User: The target is a bacterial EthD domain-containing protein.

Target sequence: MYRLTVLYGHPEDPAAFDEYYAETHIPLARKMKGLTGWTIGHCEAAEDGGKPPYYMIVGLYAESREALEAILASPEGRATVDDVPNFATGGAWFFFDDEQPIIPVSLS

Starting minibinder: EVYNIPPELHEEMVEALREESEELAEEFEGGNLNDVPLSNVLKILSILYFAFIGVTVAAREFPSKKTGKPVYELTIKVDKKYRRR

Predicted structure:
């Protein structure tokens, strides 16, 4: 499965980040068609209460490299990606890879 | 910006990009990505990641504190045994 991973840095205002992401970014991103998976997770504090290196991790999944590239090249995909600077005040890092499951993900 | 790349690899990267888009190749070759959409930067990242073995490419976006405009950086790590896929 082909994946784009996004690591969001700690925003200046986490409440504003979360609100914009939920109210504006997610509705834009839902217009993209063909994703086989889409996950988000807020990073948890370290055992000692220390701040983790990143704020939120996102995974976008598609059937193949070509499928994900076509989604991101669509008007909806470009709009979603180009919205990131509007809320990512802590920065964002982007990685493509071909995920190979060792134990397949099972969600309930 | 683009970090230090061996000149030979840089030429191969530009060629790989030009096969897909003259615009993307020119943007990458010029070494300044601050005026391009993030979606173009991610397309460059995807093309380079697929075109090579032994080359790791990642993109970073962050707002400039001085201008408020997005700043983009490409991080490229090269194994000495890299090759075109």
């Amino acid at each position: 499965m082909y994946r784009l991973t996004v690591l969001y840095g700690h925003p200046e205002d986490p409440a504003a980040f979360d609100e914009y992401y939920a109210e504006t970014h997610i509705p834009l991103a839902r217009k993209m068609k063909g994703l086989t998976g889409w996950t988000i997770g807020h990073c948890e504090a370290a055992e000692d209460g220390g701040k983790p290196p990143y704020y939120m991790i996102v995974g976008l999944y598609a059937e193949s490299r070509e499928a994900l590239e076509a989604i991101l090249a669509s008007p909806e995909g470009r709009a979603t990606v180009d919205d990131v600077p509007n809320f990512a005040t802590g920065g964002a890092w982007f990685f493509f890879d071909d995920e190979q499951p060792i134990i397949p993900v099972s969600l309930s | 910006e683009v970090y230090n790349i061996p000149p030979e690899l840089h030429e191969e990267m530009v060629e790989a990009l030009r096969e897909e888009s003259e615009e993307l190749a020119e943007e990458f070759e010029g070494g300044n990505l601050n005026d391009v959409p993030l979606s173009n930067v991610l397309k460059i990242l995807s093309i380079l990641y697929f075109a090579f073995i032994g080359v790791t490419v990642a993109a970073r976006e962050f707002p400039s504190k001085k201008t408020g405009k997005p700043v983009y950086e490409l991080t490229i790590k090269v194994d000495k045994k890299y090759r075109r896929r």

All structures and binding outcomes here are predictions, with no experiment behind them.

Tell me whether S46K affects how the binder binds the target.

Reply: It seems to: predicted binding weakens. Binder S46 hydrogen-bonds to target E69 and rests against F96. With lysine, no reliable pose emerges, perhaps because the long side chain doesn't fit.

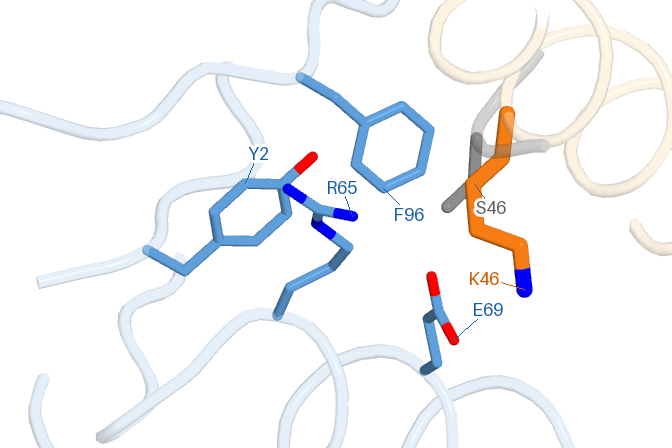
S46K near target E69 and F96, with the old side chain gray, the new one orange and target residues blue. These views use one predicted model apiece and draw its polar contacts as dashes; the text counts only contacts that most of the models share.

User: Could A58T give the binder a tighter hold?

Reply: No, the modelled hold stays similar. Alanine and threonine both touch target F95 from the binder's first strand. The starting design remains the current lead.

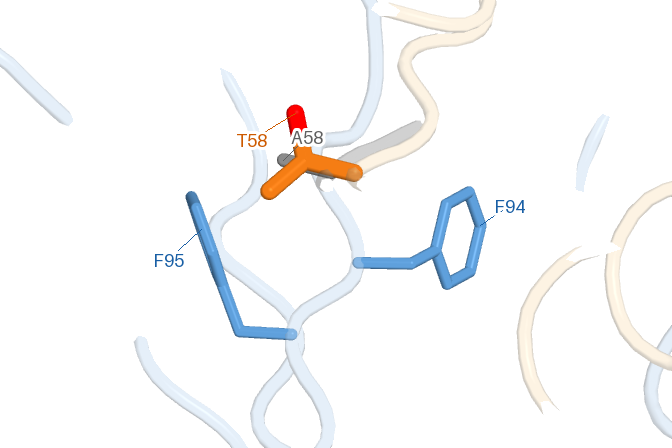
A58T beside target F94 and F95.

User: Characterise the binding outcome of S39E.

Reply: Impaired binding is predicted. S39, in the binder's third helix, lies against target R78 and V81 and hydrogen-bonds to D82. The candidate can't be placed with confidence; glutamate may crowd the site and repel D82.

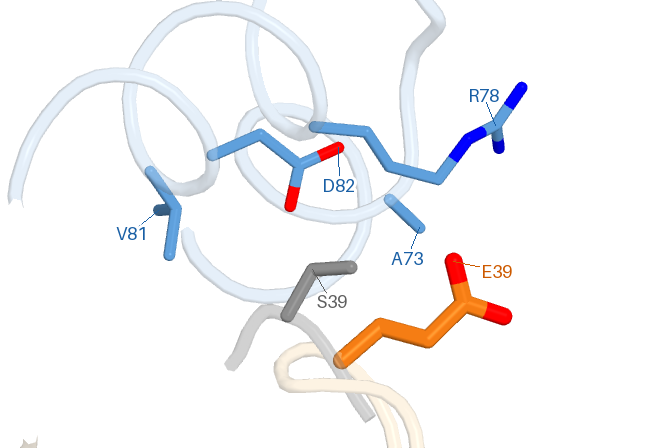
S39E near target R78, V81 and D82.

User: After L38M and Y49N, how well does this binder bind?

Reply: About as well as before, by prediction. Binder M38 keeps leucine's contacts with target V81, D82 and F94 but loses V84 and P85, while N49 gives up tyrosine's contacts with target F96 and D97. The contacts don't explain why this costs so little. Neither substitution is kept.

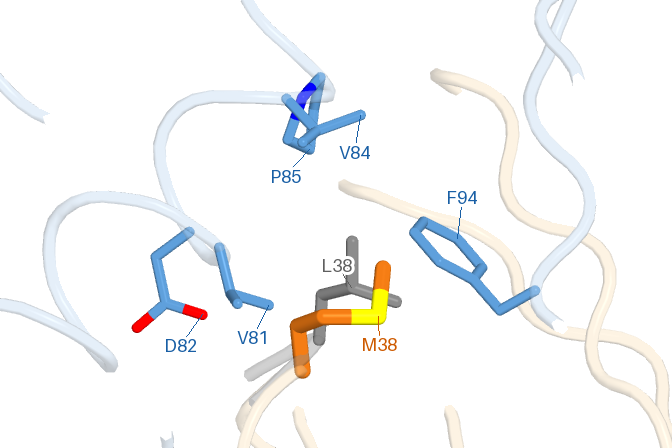
L38M among target V81, V84, P85 and F94.

User: Quick q: do L45Q and F50G make it bind better?

Reply: Yes, predicted binding rises sharply, and this becomes the current lead. Like leucine, binder Q45 lies against target F94 and F96, but its amide adds a hydrogen bond to the F94 backbone. Further along the helix, G50 largely gives up phenylalanine's contact with target R65. The new bond, the reduced bulk or both could be responsible.

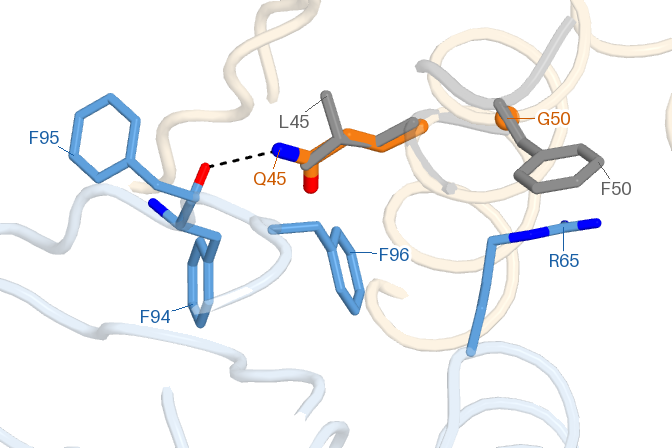
L45Q and F50G with target R65, F94 and F96.

User: Tell me whether L38H with G50I affects binding.

Reply: It seems to: predicted binding weakens greatly, with no dependable pose. Histidine may suit the hydrophobic patch of target V81, V84, P85 and F94 less well than leucine, and isoleucine may crowd target R65, which glycine only grazes. Their effects can't be separated.

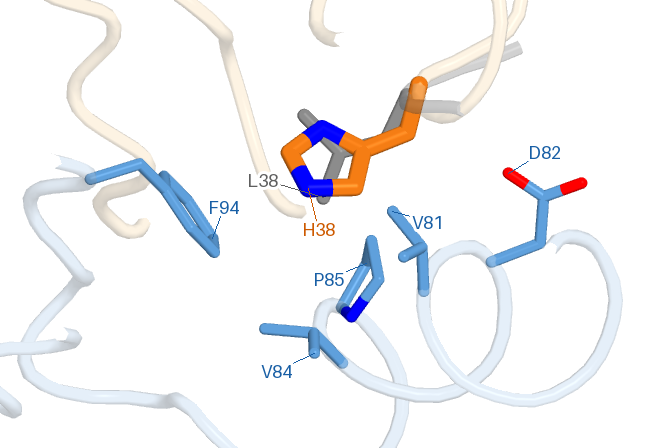
L38H laid onto the earlier design's pose, near target V81, V84, P85 and F94.

User: Could A58T tighten the hold of the current lead?

Reply: Yes, a tighter hold is predicted, and T58 is carried forward. Both residues touch target F95. Threonine's branched side chain generally suits strands, but the contacts don't show why it helps now and made no difference earlier.

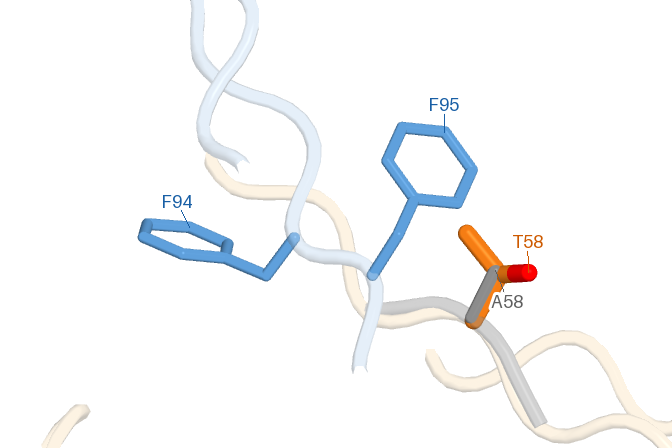
A58T next to target F94 and F95.

User: Characterise the binding outcome of R85Y.

Reply: Impaired binding, as modelled. Binder R85, in a loop, sits near the like-charged target R65, while tyrosine finds no stable contact. Removing that repulsion might be expected to help, so the contacts leave this unexplained.

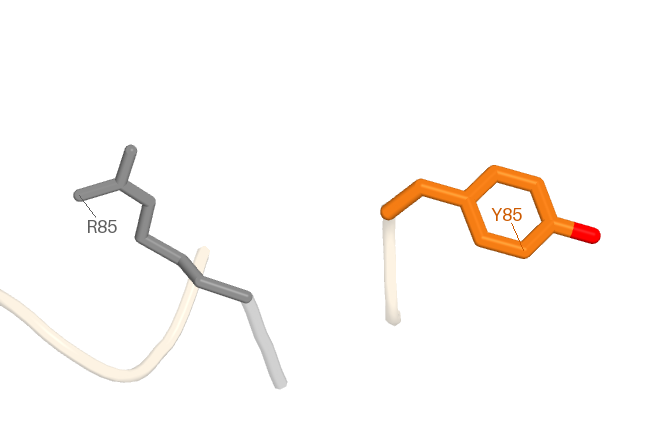
R85Y with the old binder laid onto the new pose and no target residue close enough to draw.

User: After N34S and P63R, how well does it bind?

Reply: Far less well, the prediction suggests. Binder loop position 34 has no lasting target contact either way. On the first strand, R63 trades proline's contact with target T89 for a hydrogen bond to the P85 backbone. Binder L38 and Y72 both lose touch with target P85, which may contribute.

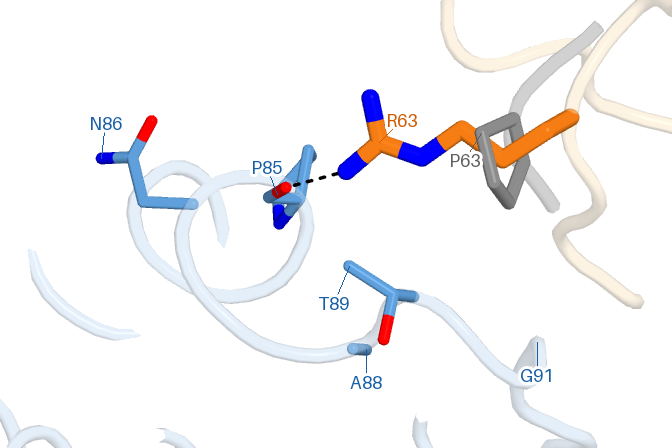
P63R near target P85 and T89.

User: Quick q: does K43L make it bind better?

Reply: Yes, predicted binding goes up, making this the current lead. Binder K43 forms a salt bridge with target E69 in the starting design but has no steady partner by this stage. Leucine nestles against target E69, L72 and A73, plausibly burying more nonpolar surface. Binder L42 also gains contact with target F96, and binder S46 and Y49 add hydrogen bonds to target Y2 and the D98 backbone, respectively.

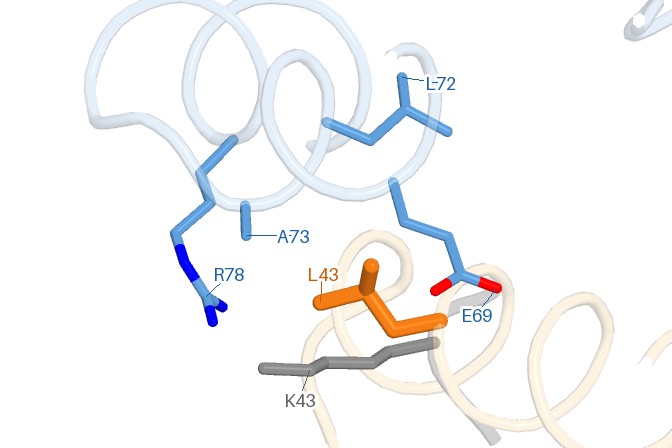
K43L beside target E69, L72 and A73.

User: Tell me whether S46H with E61K affects binding.

Reply: It seems to: computed binding drops steeply. Binder H46 reaches the backbone of target R65 but loses serine's hydrogen bonds to Y2 and E69, and binder Y49 loses its bonds to target D98. K61 keeps glutamate's contacts with target P85 and A92. Crowding at binder position 46 would fit the S46K result, though the charge reversal at 61 may also matter.

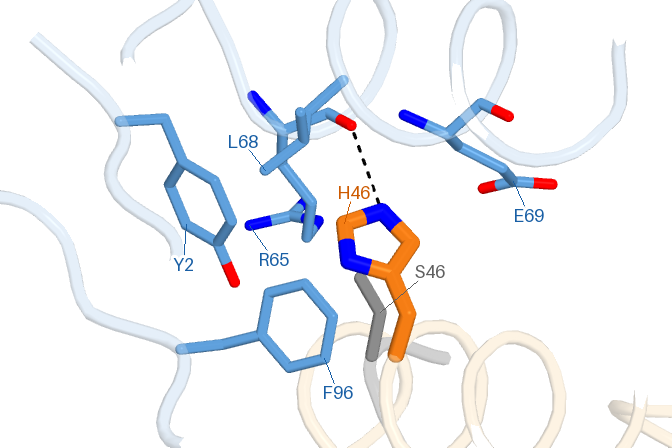
S46H among target Y2, R65, E69 and F96.

User: Could P63R alone give a tighter hold?

Reply: No, the expected hold stays similar, so proline stays. Arginine again swaps target T89 for the P85 backbone. This hints that the earlier drop involves N34S or the pairing, although the current lead has changed since.

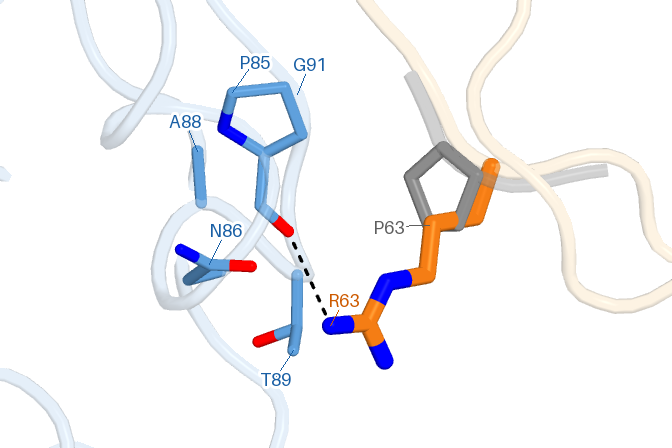
P63R alongside target P85, A88 and T89.

User: Characterise the binding outcome of L38S with Y49W.

Reply: Severely impaired binding is predicted. Binder S38 keeps target V81 and D82 but loses V84, P85 and F94. W49 bonds to the backbone of target F96, giving up tyrosine's contacts with Y2, D97 and D98. Uncovering the hydrophobic patch is a plausible cause, but neither substitution is isolated.

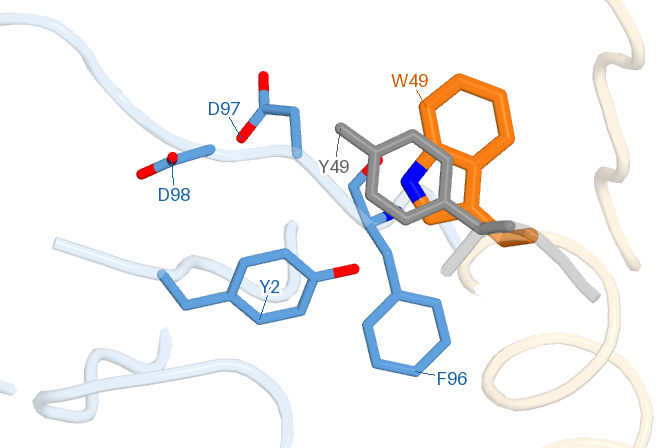
Y49W near target Y2, F96, D97 and D98.

User: After I47R, how well does it bind?

Reply: Much less well, as modelled. Binder I47 only brushes target E69, whereas arginine forms a salt bridge with it. However, the pose shifts, and binder Q45 loses its hydrogen bond to target F94 and its packing against F94 and F96. The new charge pair apparently can't repay those losses.

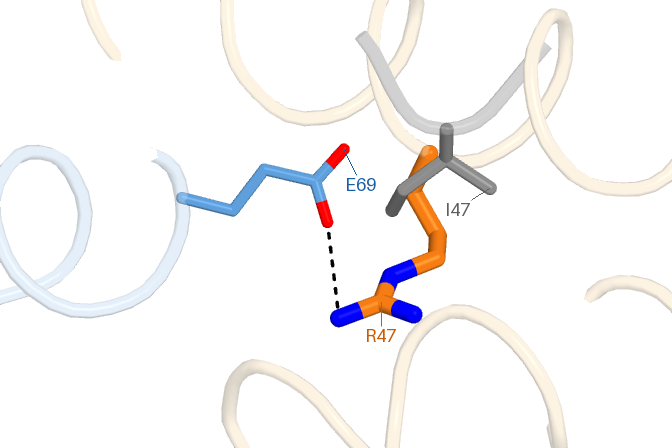
I47R beside target E69.

User: Quick q: does Y49R make it bind better?

Reply: No, predicted binding stays about the same, and tyrosine is retained. Arginine replaces contacts with target Y2, F96, D97 and D98 with a hydrogen bond to the F96 backbone. Together with the Y49N candidate, this suggests a fairly tolerant position.

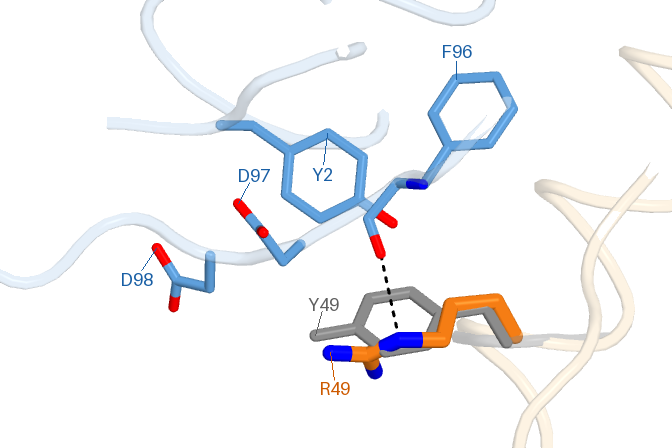
Y49R with target Y2, F96, D97 and D98.

User: Tell me whether I47Y with E61Y affects binding.

Reply: It seems to: modelled binding weakens. Binder Y47 leans more fully on target E69, and Y61 adds target A88 and G91 to glutamate's contacts. Yet binder L42, S46 and Y49 lose target F96, Y2 and D97, respectively, so the added bulk may unsettle the helix's fit.

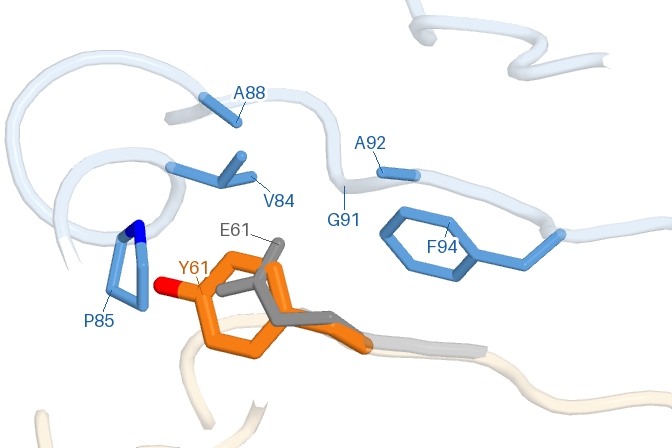
E61Y near target P85, A88, G91 and A92.

User: Could Q45M give a tighter hold?

Reply: No, a far looser hold is predicted. Methionine touches target F94, F95 and F96 but can't supply glutamine's hydrogen bond to the F94 backbone. Binder L42, S46 and Y49 lose contacts too, suggesting that this bond helps seat the helix.

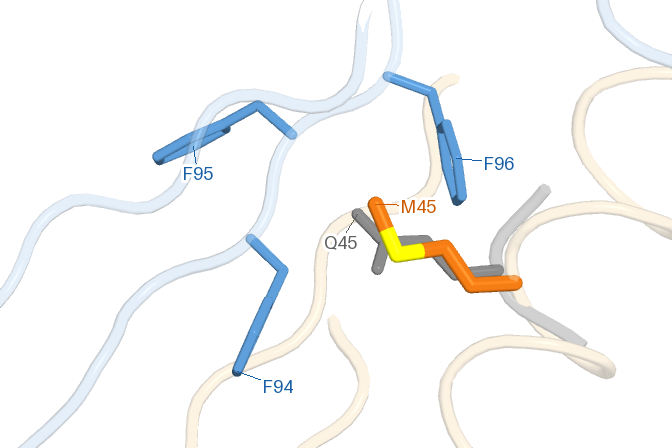
Q45M against target F94, F95 and F96.

User: Characterise the binding outcome of A59W with P63Y.

Reply: Strongly impaired binding is expected. Binder W59 keeps alanine's backbone pairing and packing with target F94, and Y63 touches target T89 as proline does. Meanwhile, binder S46 loses its bond to target Y2, and Y49 loses target D97 and the D98 backbone. Larger strand residues may disturb the helix, with either substitution possibly to blame.

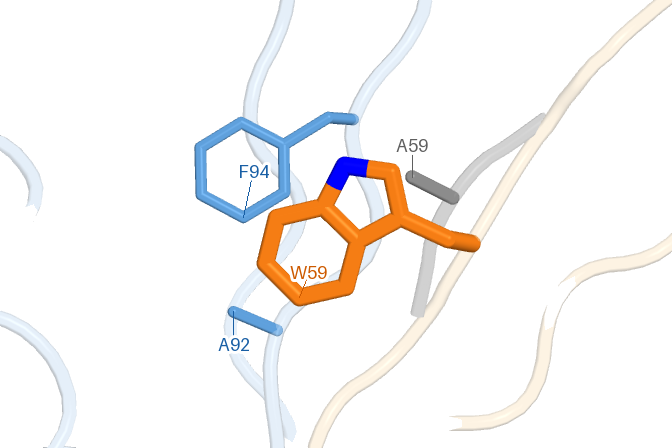
A59W beside target A92 and F94.

User: Which candidate comes out best overall?

Reply: The one carrying K43L, L45Q, F50G and A58T, which is predicted to bind far better than the start, with a confidently modelled interface.

Final sequence: EVYNIPPELHEEMVEALREESEELAEEFEGGNLNDVPLSNVLLIQSILYGAFIGVTVTAREFPSKKTGKPVYELTIKVDKKYRRR

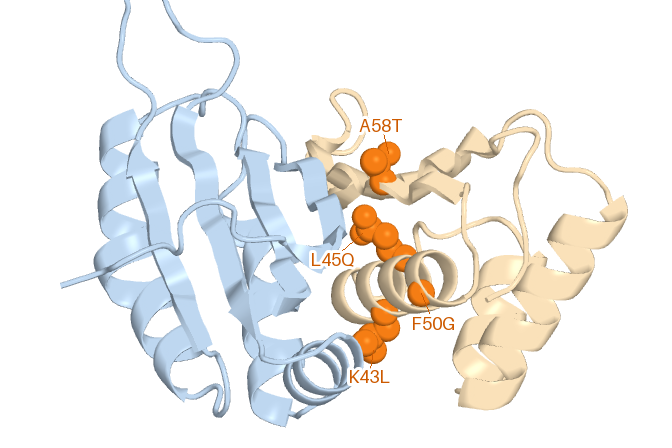
The final complex, with the target pale blue, the binder pale orange and side chains that differ from the start as orange spheres.

User: What does this target want from a binder?

Reply: The predictions favor a helix covering target V81, F94 and F96, beside a strand whose backbone pairs with target F94 and A92 through binder positions 59 and 61.

On the binder's helix, they favor hydrophobic side chains at 38 and 42, leucine at 43 against target L72 and A73, and glutamine at 45 to bond with the target backbone. Small hydrogen-bonding serines suit 39 and 46, facing target D82 and E69. Binder position 49 accepts tyrosine or arginine, while glycine at 50 is supported only together with Q45. On the strand, threonine at 58 helps once those two are present.

They disfavor long charged residues at binder positions 39, 46 and 47, and the loss of the amide at 45. Polar residues at 38 and bulky aromatics along the strand also look risky, though that evidence comes only from paired substitutions.